# Editing a minibinder against a YCII-related domain-containing protein

The target was a bacterial YCII-related domain-containing protein.

Target sequence: MSKFVLAHIGFEQPTDEIMAAWMKWFEDIKDLTVENVGLGIGKEVSPAGIKDINFDSQVTTGYTIIEVESLDEAVKIAQACPSITSIKVQEVRSH

Starting binder sequence: HEKSLDELYEELEELLEEMVGEGAPQYDMPISMIIVYLELLVEEVPNGREIVEEMIKQVKELKEENPDMDPEEKMREVVKLLNELEKKAKENQ

Predicted starting complex, target first:
């Protein structure tokens, strides 16, 4: 078993129907979920300076950490998610 | 003294977490999305503080009046409320 980060990309106005689809997906995977974190207002820091993060189709809105046997299984779970733009799936490296 | 907007957002977030129950990670991101959207709405309208206060009031009533309602159903009602308040606020601009 390994841990994988699913980084949720994109933001849109919540509706009843969209939120129901999201809650169903999170419920379906709750027994595999190690951590689930929403991300709010923030800033981007770079050599060019500091700018506010816009909540648009490209923002990271949260991450879900799951524990499954392989990257292929983590990708399969991400494919079932009602994603807005995309989900970046990466293995959490061990100590 | 009067609570800041940040204190009101924290109060609403805590209230939503209490409403769905401890150890329910399936609601963490849905709650975050509600709070963030409300934060964005408040920046767009002149009566933003009143909207946050009304959200808190109605979520408290939803929780108190519906102790046996399923958490998912409560969350759907909160999203409907948010969208209703947005519509009302934008009609008054």
């Amino acid at each position: 078993m390994s841990k994988f980060v699913l980084a949720h990309i994109g933001f849109e106005q919540p509706t009843d129907e969209i939120m129901a689809a999201w809650m169903k997906w999170f419920e379906d995977i709750k027994d595999l979920t190690v951590e689930n974190v929403g991300l709010g207002i923030g800033k981007e820091v770079s050599p060019a300076g500091i700018k506010d993060i816009n909540f648009d189709s490209q923002v990271t809105t949260g991450y879900t950490i799951i524990e499954v046997e392989s990257l292929d299984e983590a990708v399969k779970i991400a494919q079932a998610c009602p994603s807005i733009t995309s989900i970046k799936v990466q293995e959490v490296r061990s100590h | 003294h009067e609570k800041s907007l940040d204190e009101l957002y924290e109060e609403l977030e805590e209230l939503l977490e209490e409403m769905v129950g401890e150890g329910a990670p399936q609601y963490d991101m849905p709650i975050s999305m509600i709070i963030v959207y409300l934060e964005l709405l408040v920046e767009e309208v002149p009566n933003g503080r009143e909207i946050v206060e009304e959200m808190i009031k109605q979520v408290k009533e939803l929780k108190e009046e519906n102790p046996d309602m399923d958490p998912e159903e409560k969350m759907r009602e909160v999203v409907k409320l948010l969208n209703e308040l947005e519509k009302k606020a934008k009609e008054n601009q």

All structures and binding effects described here were predicted, and none were measured.

## Step 1: I51V

Predicted affinity following I51V turned out about unchanged. This binder position in helix 3 made no steady target contact as either isoleucine or valine. Binder R76 stopped packing against target D16, although their salt bridge survived. The starting binder remained the best design so far.

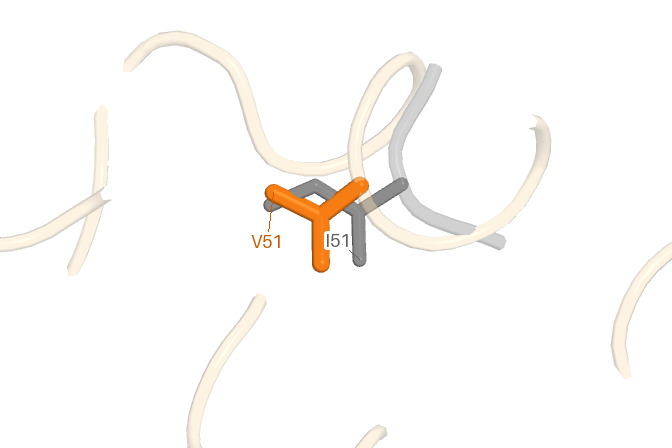
I51V, with no target residue near enough to draw; close-ups show old side chains in gray, new ones in orange and target residues in blue. The close-ups each come from a single predicted structure, whose polar contacts are dashed; the text follows the consensus of the predictions, so the two can differ.

## Step 2: Y27W+R76K

After Y27W+R76K, the binder showed a loss in predicted affinity. Its loop position 27 touched target M23 with either ring. In helix 4, R76 had lain against target D16 and A20 and formed a salt bridge with D16, whereas lysine only grazed D16. Keeping the positive charge may not have replaced arginine's reach.

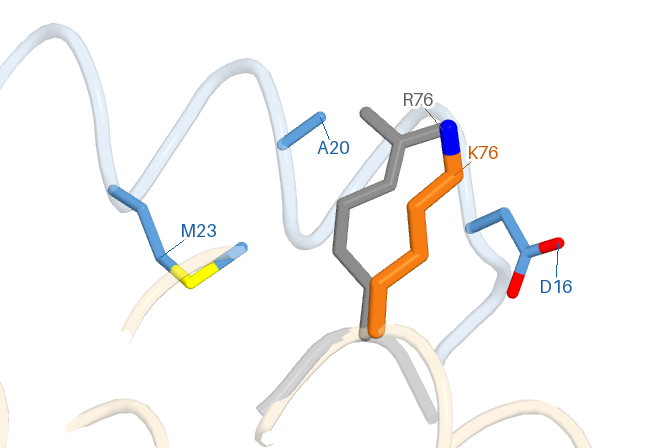
R76K beside target D16, A20 and M23.

## Step 3: I34L+R76Y

The I34L+R76Y variant's modelled grip was looser than before. Binder L34, in helix 2, kept target M19 and added P14. Tyrosine at 76 still covered target D16 and A20 but could not form the salt bridge. Binder V79 and N83 also lost contacts with target P14, leaving several possible causes.

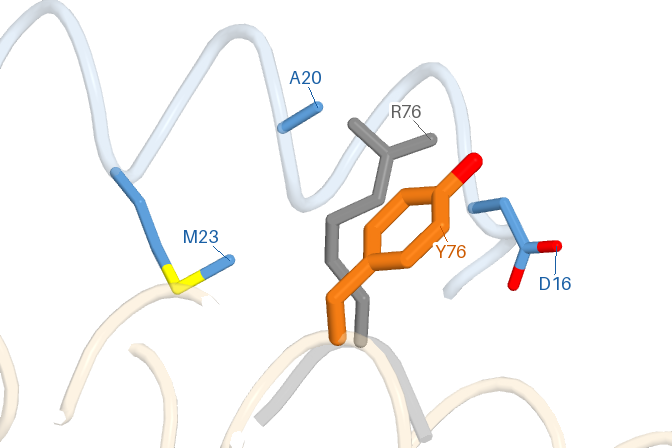
R76Y with target D16, A20 and M23.

## Step 4: Y37I+E86R

Carrying Y37I+E86R, the binder was predicted to bind like the best design so far. Isoleucine in helix 2 preserved tyrosine's packing against target F11 and P14. Both edited positions gave up hydrogen bonds to target Q13, while binder N83 gained one to target D16. The lost bonds seemed dispensable or compensated.

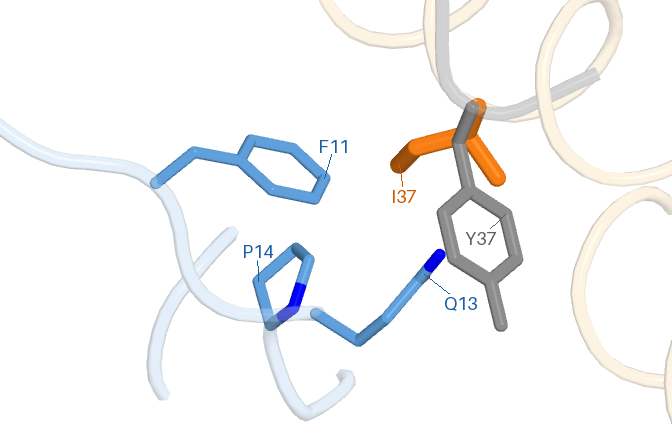
Y37I near target F11, Q13 and P14.

## Step 5: P30L+Y37T

The binder received P30L+Y37T, and the computed outcome was essentially no change. In helix 2, leucine added target W22 to proline's contacts with M19, M23 and F26. The smaller threonine at 37 kept target P14 but lost F11 and Q13. A gain and a loss may have cancelled, and neither edit was kept.

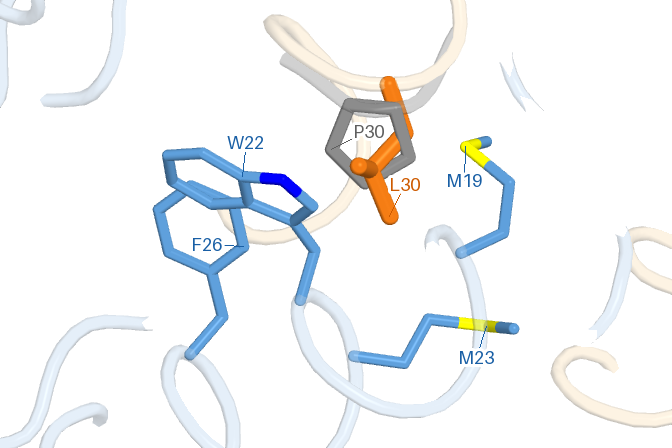
P30L among target M19, W22, M23 and F26.

## Step 6: Q26I+N83I

Q26I+N83I made little difference to predicted complex formation. Binder loop position 26 lost its hydrogen bond to target E27, but reached target K30 and T33 and bonded through its backbone to N36. In helix 4, isoleucine at 83 could not reproduce asparagine's hydrogen bonds to target Q13 and the P14 backbone, perhaps offsetting those gains.

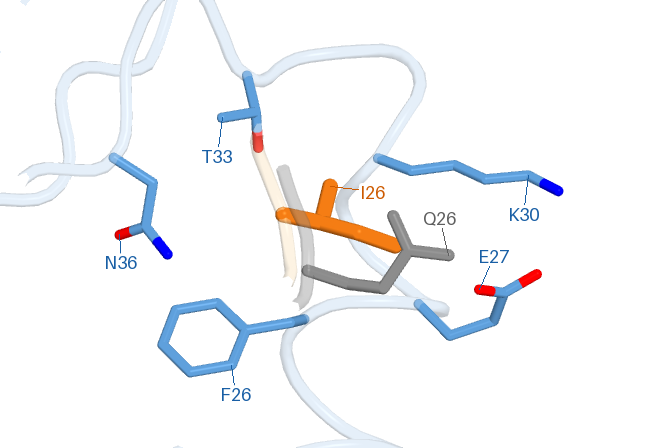
Q26I with target F26, E27, K30, T33 and N36.

## Step 7: K80N+N83S

Computed affinity following K80N+N83S turned out lower. Both edits shortened side chains on helix 4. Position 80 now only brushed target D16, and position 83 lost its hydrogen bonds to target Q13 and P14. Unlike in the previous step, no new contacts appeared in exchange, which may explain the decline.

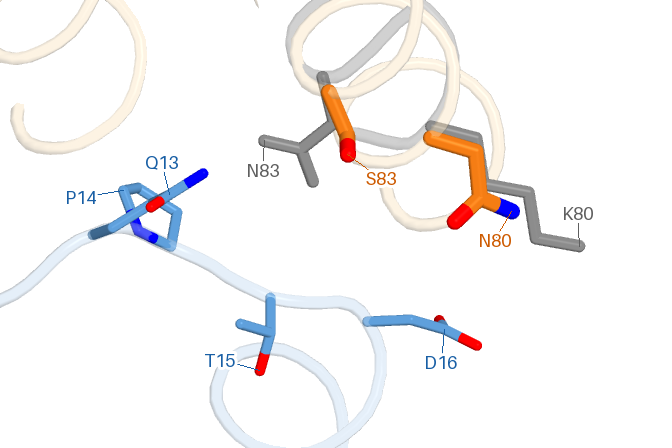
K80N+N83S beside target Q13, P14, T15 and D16.

## Step 8: V36W+N83L

After V36W+N83L, the binder showed a large loss in predicted affinity. Tryptophan in helix 2 kept target F11 and F55, added L39, G40 and T61, and hydrogen-bonded to the L39 backbone. However, position 83 traded its hydrogen bonds for contact with target T15, and binder R76 lost its salt bridge to target D16. The bulky ring may have shifted the binder at the expense of helix 4.

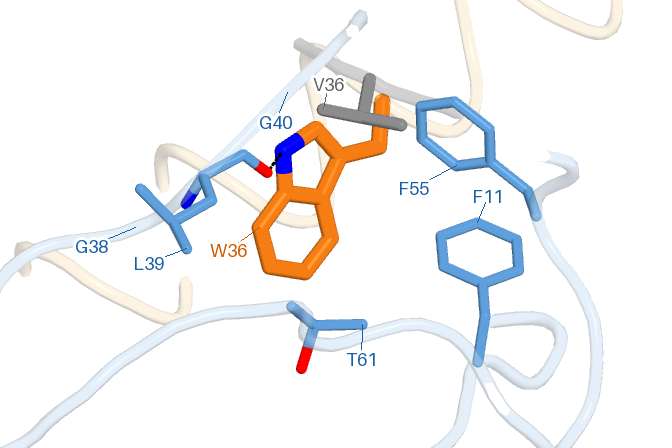
V36W among target F11, G38, L39, G40, F55 and T61.

## Step 9: D28A+K80R

The D28A+K80R variant's predicted grip was tighter than before. In helix 2, aspartate had hardly reached target N36, whereas alanine settled against it. Arginine at 80 contacted target D16, as lysine had. Alanine may have eased burial by removing a charge, and arginine suits an acidic neighbor, but neither edit was tested alone. Both were carried forward in the new best design so far.

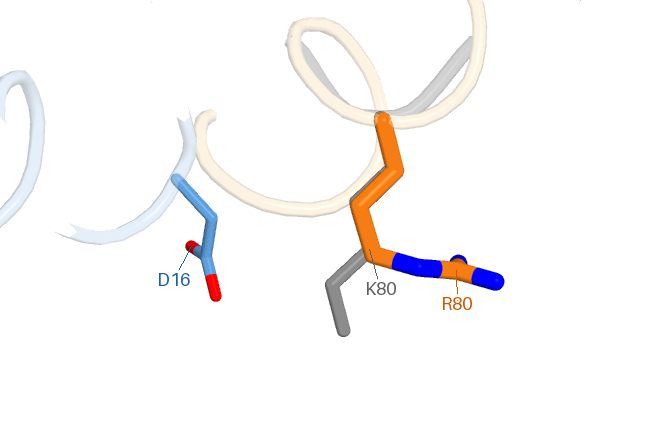
K80R next to target D16.

## Step 10: M29T+V36I

Carrying M29T+V36I, the binder was predicted to bind far worse than the best design so far. Its M29, in helix 2, had reached target H8, F26 and G62. Of these, threonine kept only F26, while adding a hydrogen bond to target N36. Binder I36 retained target F11 and F55 and added G40. Losing methionine's long, flexible side chain was a plausible cause, though crowding at 36 could not be excluded.

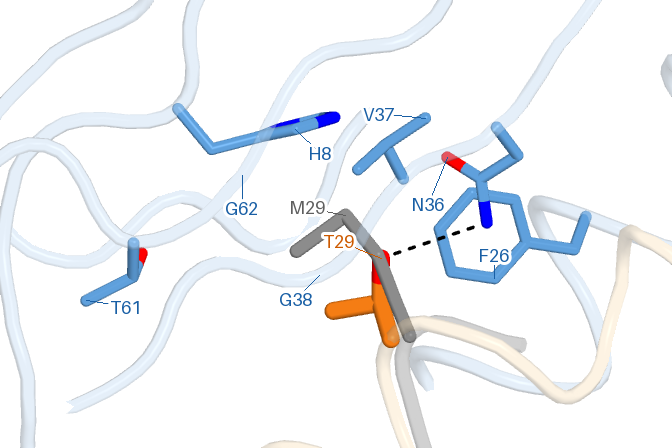
M29T with nearby target residues, including H8, F26, N36 and G62.

## Step 11: P30V+M75Y

The edits P30V+M75Y were made, and predicted binding stayed about the same. Valine kept target M23 and F26 but lost M19, while tyrosine in helix 4 touched target M23 as methionine had. Hydrogen bonds from the binder's loop rearranged, with gains and losses that may have balanced.

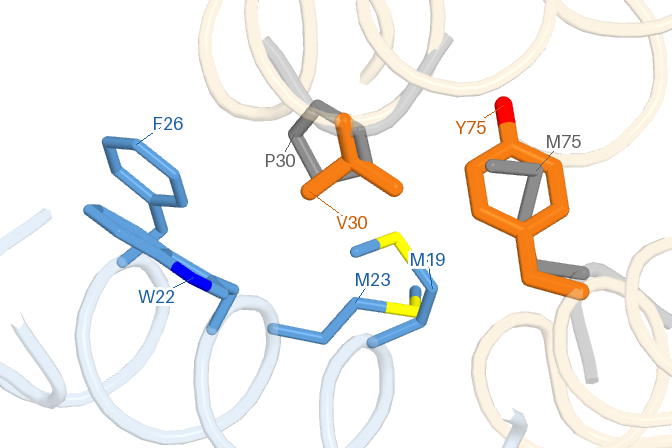
P30V+M75Y around target M19, W22, M23 and F26.

## Step 12: I34Y+R80H

The consequence of I34Y+R80H for modelled complex formation was a large loss. Binder I34 had rested on target M19, but tyrosine found no steady partner, and histidine at 80 scarcely reached target D16. Binder R76 also lost its salt bridge, and binder L40 left target F55. Such scattered losses suggested a change in how the binder sat.

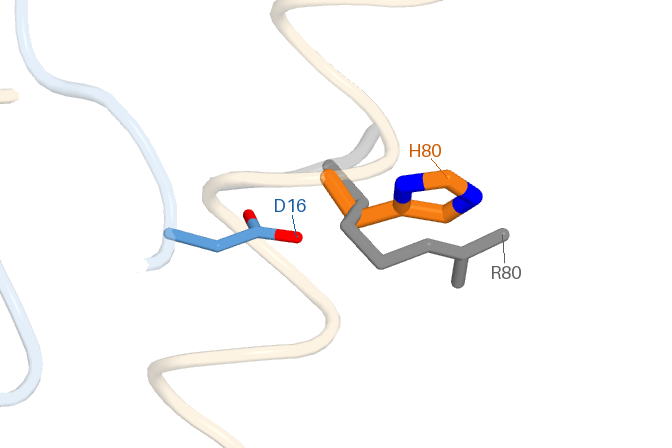
R80H next to target D16.

## Step 13: P25N

Predicted affinity following P25N turned out higher. Proline in the binder's loop had hydrogen-bonded through its backbone to target N36, whereas asparagine bonded to that residue's backbone. Binder Q26 gained a backbone bond to N36 too, and binder Y27 and M29 picked up target F26 and W22, respectively, although binder P30 lost target M23. A more flexible, polar residue probably helped the loop settle. The edit was carried forward.

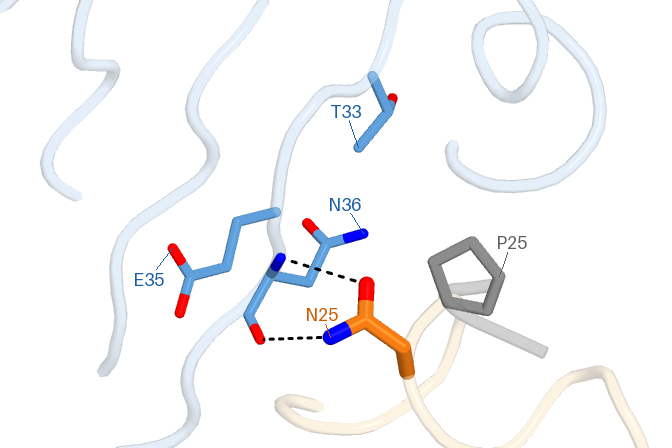
P25N beside target T33, E35 and N36.

## Step 14: E39M+V79T

After E39M+V79T, predicted affinity was on a par with the best design so far. Position 39 in helix 2 only skimmed target I41 with either side chain. Threonine in helix 4 kept target P14 and T15 but lost D16 and M19, suggesting that valine's wider contacts were not essential.

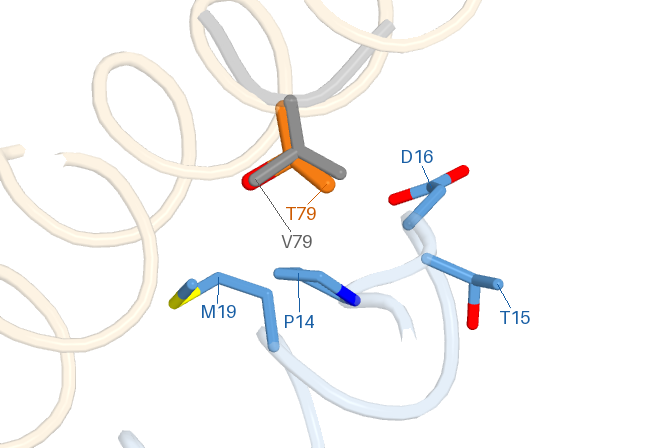
V79T with target P14, T15, D16 and M19.

## Step 15: P30F

The P30F variant's computed grip was looser than before. Phenylalanine added target W22 and M23 to proline's contacts with M19 and F26. However, binder Q26 and Y27 both left target F26, and Q26 lost its backbone bond to target N36. The large, rigid ring apparently filled this hydrophobic patch at a cost to the neighboring loop.

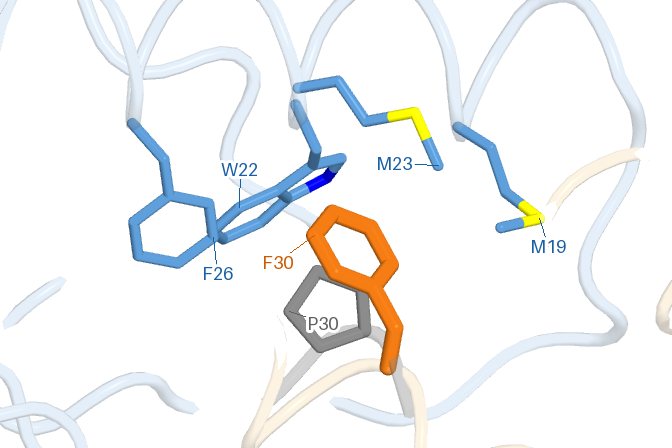
P30F among target M19, W22, M23 and F26.

## Step 16: Y37F+R80W

Carrying Y37F+R80W, the binder was expected to bind like the best design so far. Phenylalanine preserved contacts with target F11, Q13 and P14, so tyrosine's hydroxyl seemed unnecessary. Binder R80 had by now formed a salt bridge with target D16, while tryptophan made no steady contact. The contacts did not explain why that loss was tolerated.

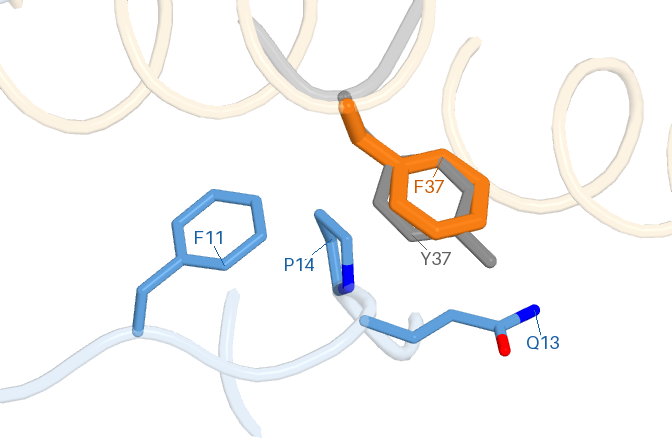
Y37F near target F11, Q13 and P14.

## Step 17: H1S

The binder received H1S, with no appreciable change in predicted binding. Neither side chain at its N-terminus steadily touched the target. Binder S32 lost a hydrogen bond to the backbone of target L39, without evident cost.

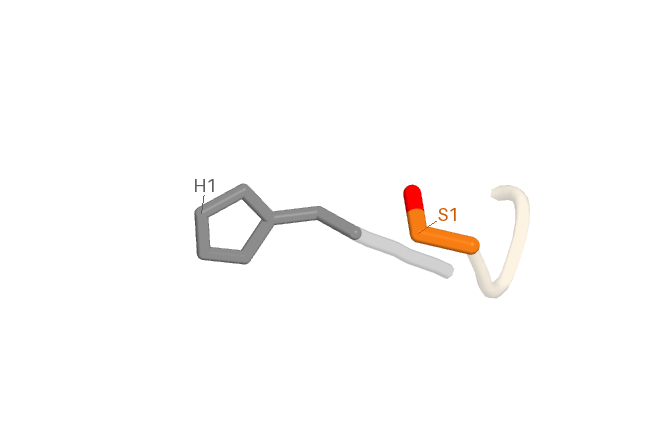
H1S, with no target residue close enough to draw.

## Step 18: P30L+V79A

P30L+V79A brought a gain in predicted complex formation. Leucine engaged target M19, W22, M23 and F26, as phenylalanine had, but spared the loop's bonds to target N36. Alanine at 79 kept only target T15, while binder I34 reached target P14 and binder R76 reached target M23. Leucine had brought no net gain alongside Y37T, so retaining Y37 or shrinking position 79 may have mattered. Both edits were kept.

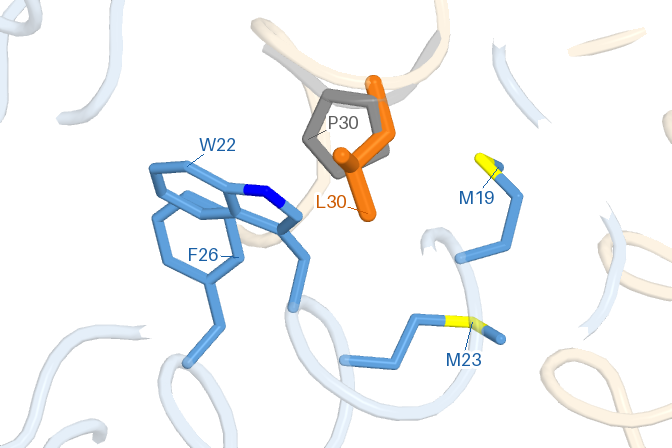
P30L with target M19, W22, M23 and F26.

## The final design

The overall best design carried P25N+D28A+P30L+V79A+K80R. It was predicted to bind far better than the start, with a confidently modelled interface.

Final binder sequence: HEKSLDELYEELEELLEEMVGEGANQYAMLISMIIVYLELLVEEVPNGREIVEEMIKQVKELKEENPDMDPEEKMREVARLLNELEKKAKENQ

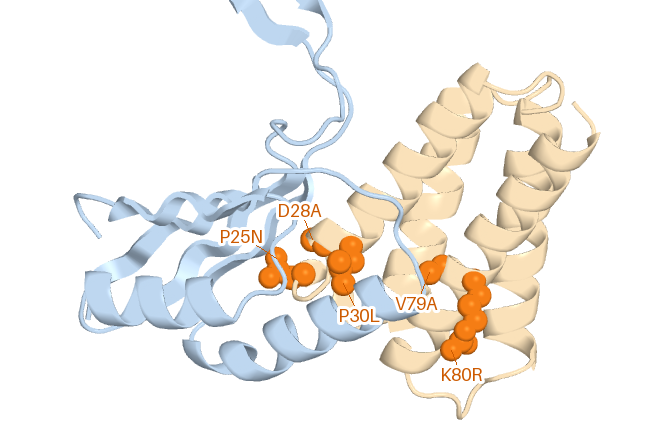
The final complex, with the target pale blue, the binder pale orange and side chains that differ from the start as orange spheres.

## What the predictions favored

The predictions favored a hydrophobic center of flexible, medium-sized side chains: binder M29 reaching target H8, W22, F26 and G62, and binder L30 and I34 covering the patch around target M19. Beside it, they favored binder N25 and a small, neutral A28 against target N36. Only P25N improved predicted binding as a lone edit, and the other gains came in pairs.

On helix 4, they favored arginine at 76, since every variant that lost its salt bridge to target D16 fared worse, though each carried two edits. Binder position 79 could be small, while 37 and 80 tolerated some variety.

The predictions argued against phenylalanine at binder position 30 and, less certainly because the edits were paired, against shortening M29 or enlarging positions 34 and 36. Extra contacts appeared worthwhile only when the loop's hydrogen bonds and the R76 salt bridge survived.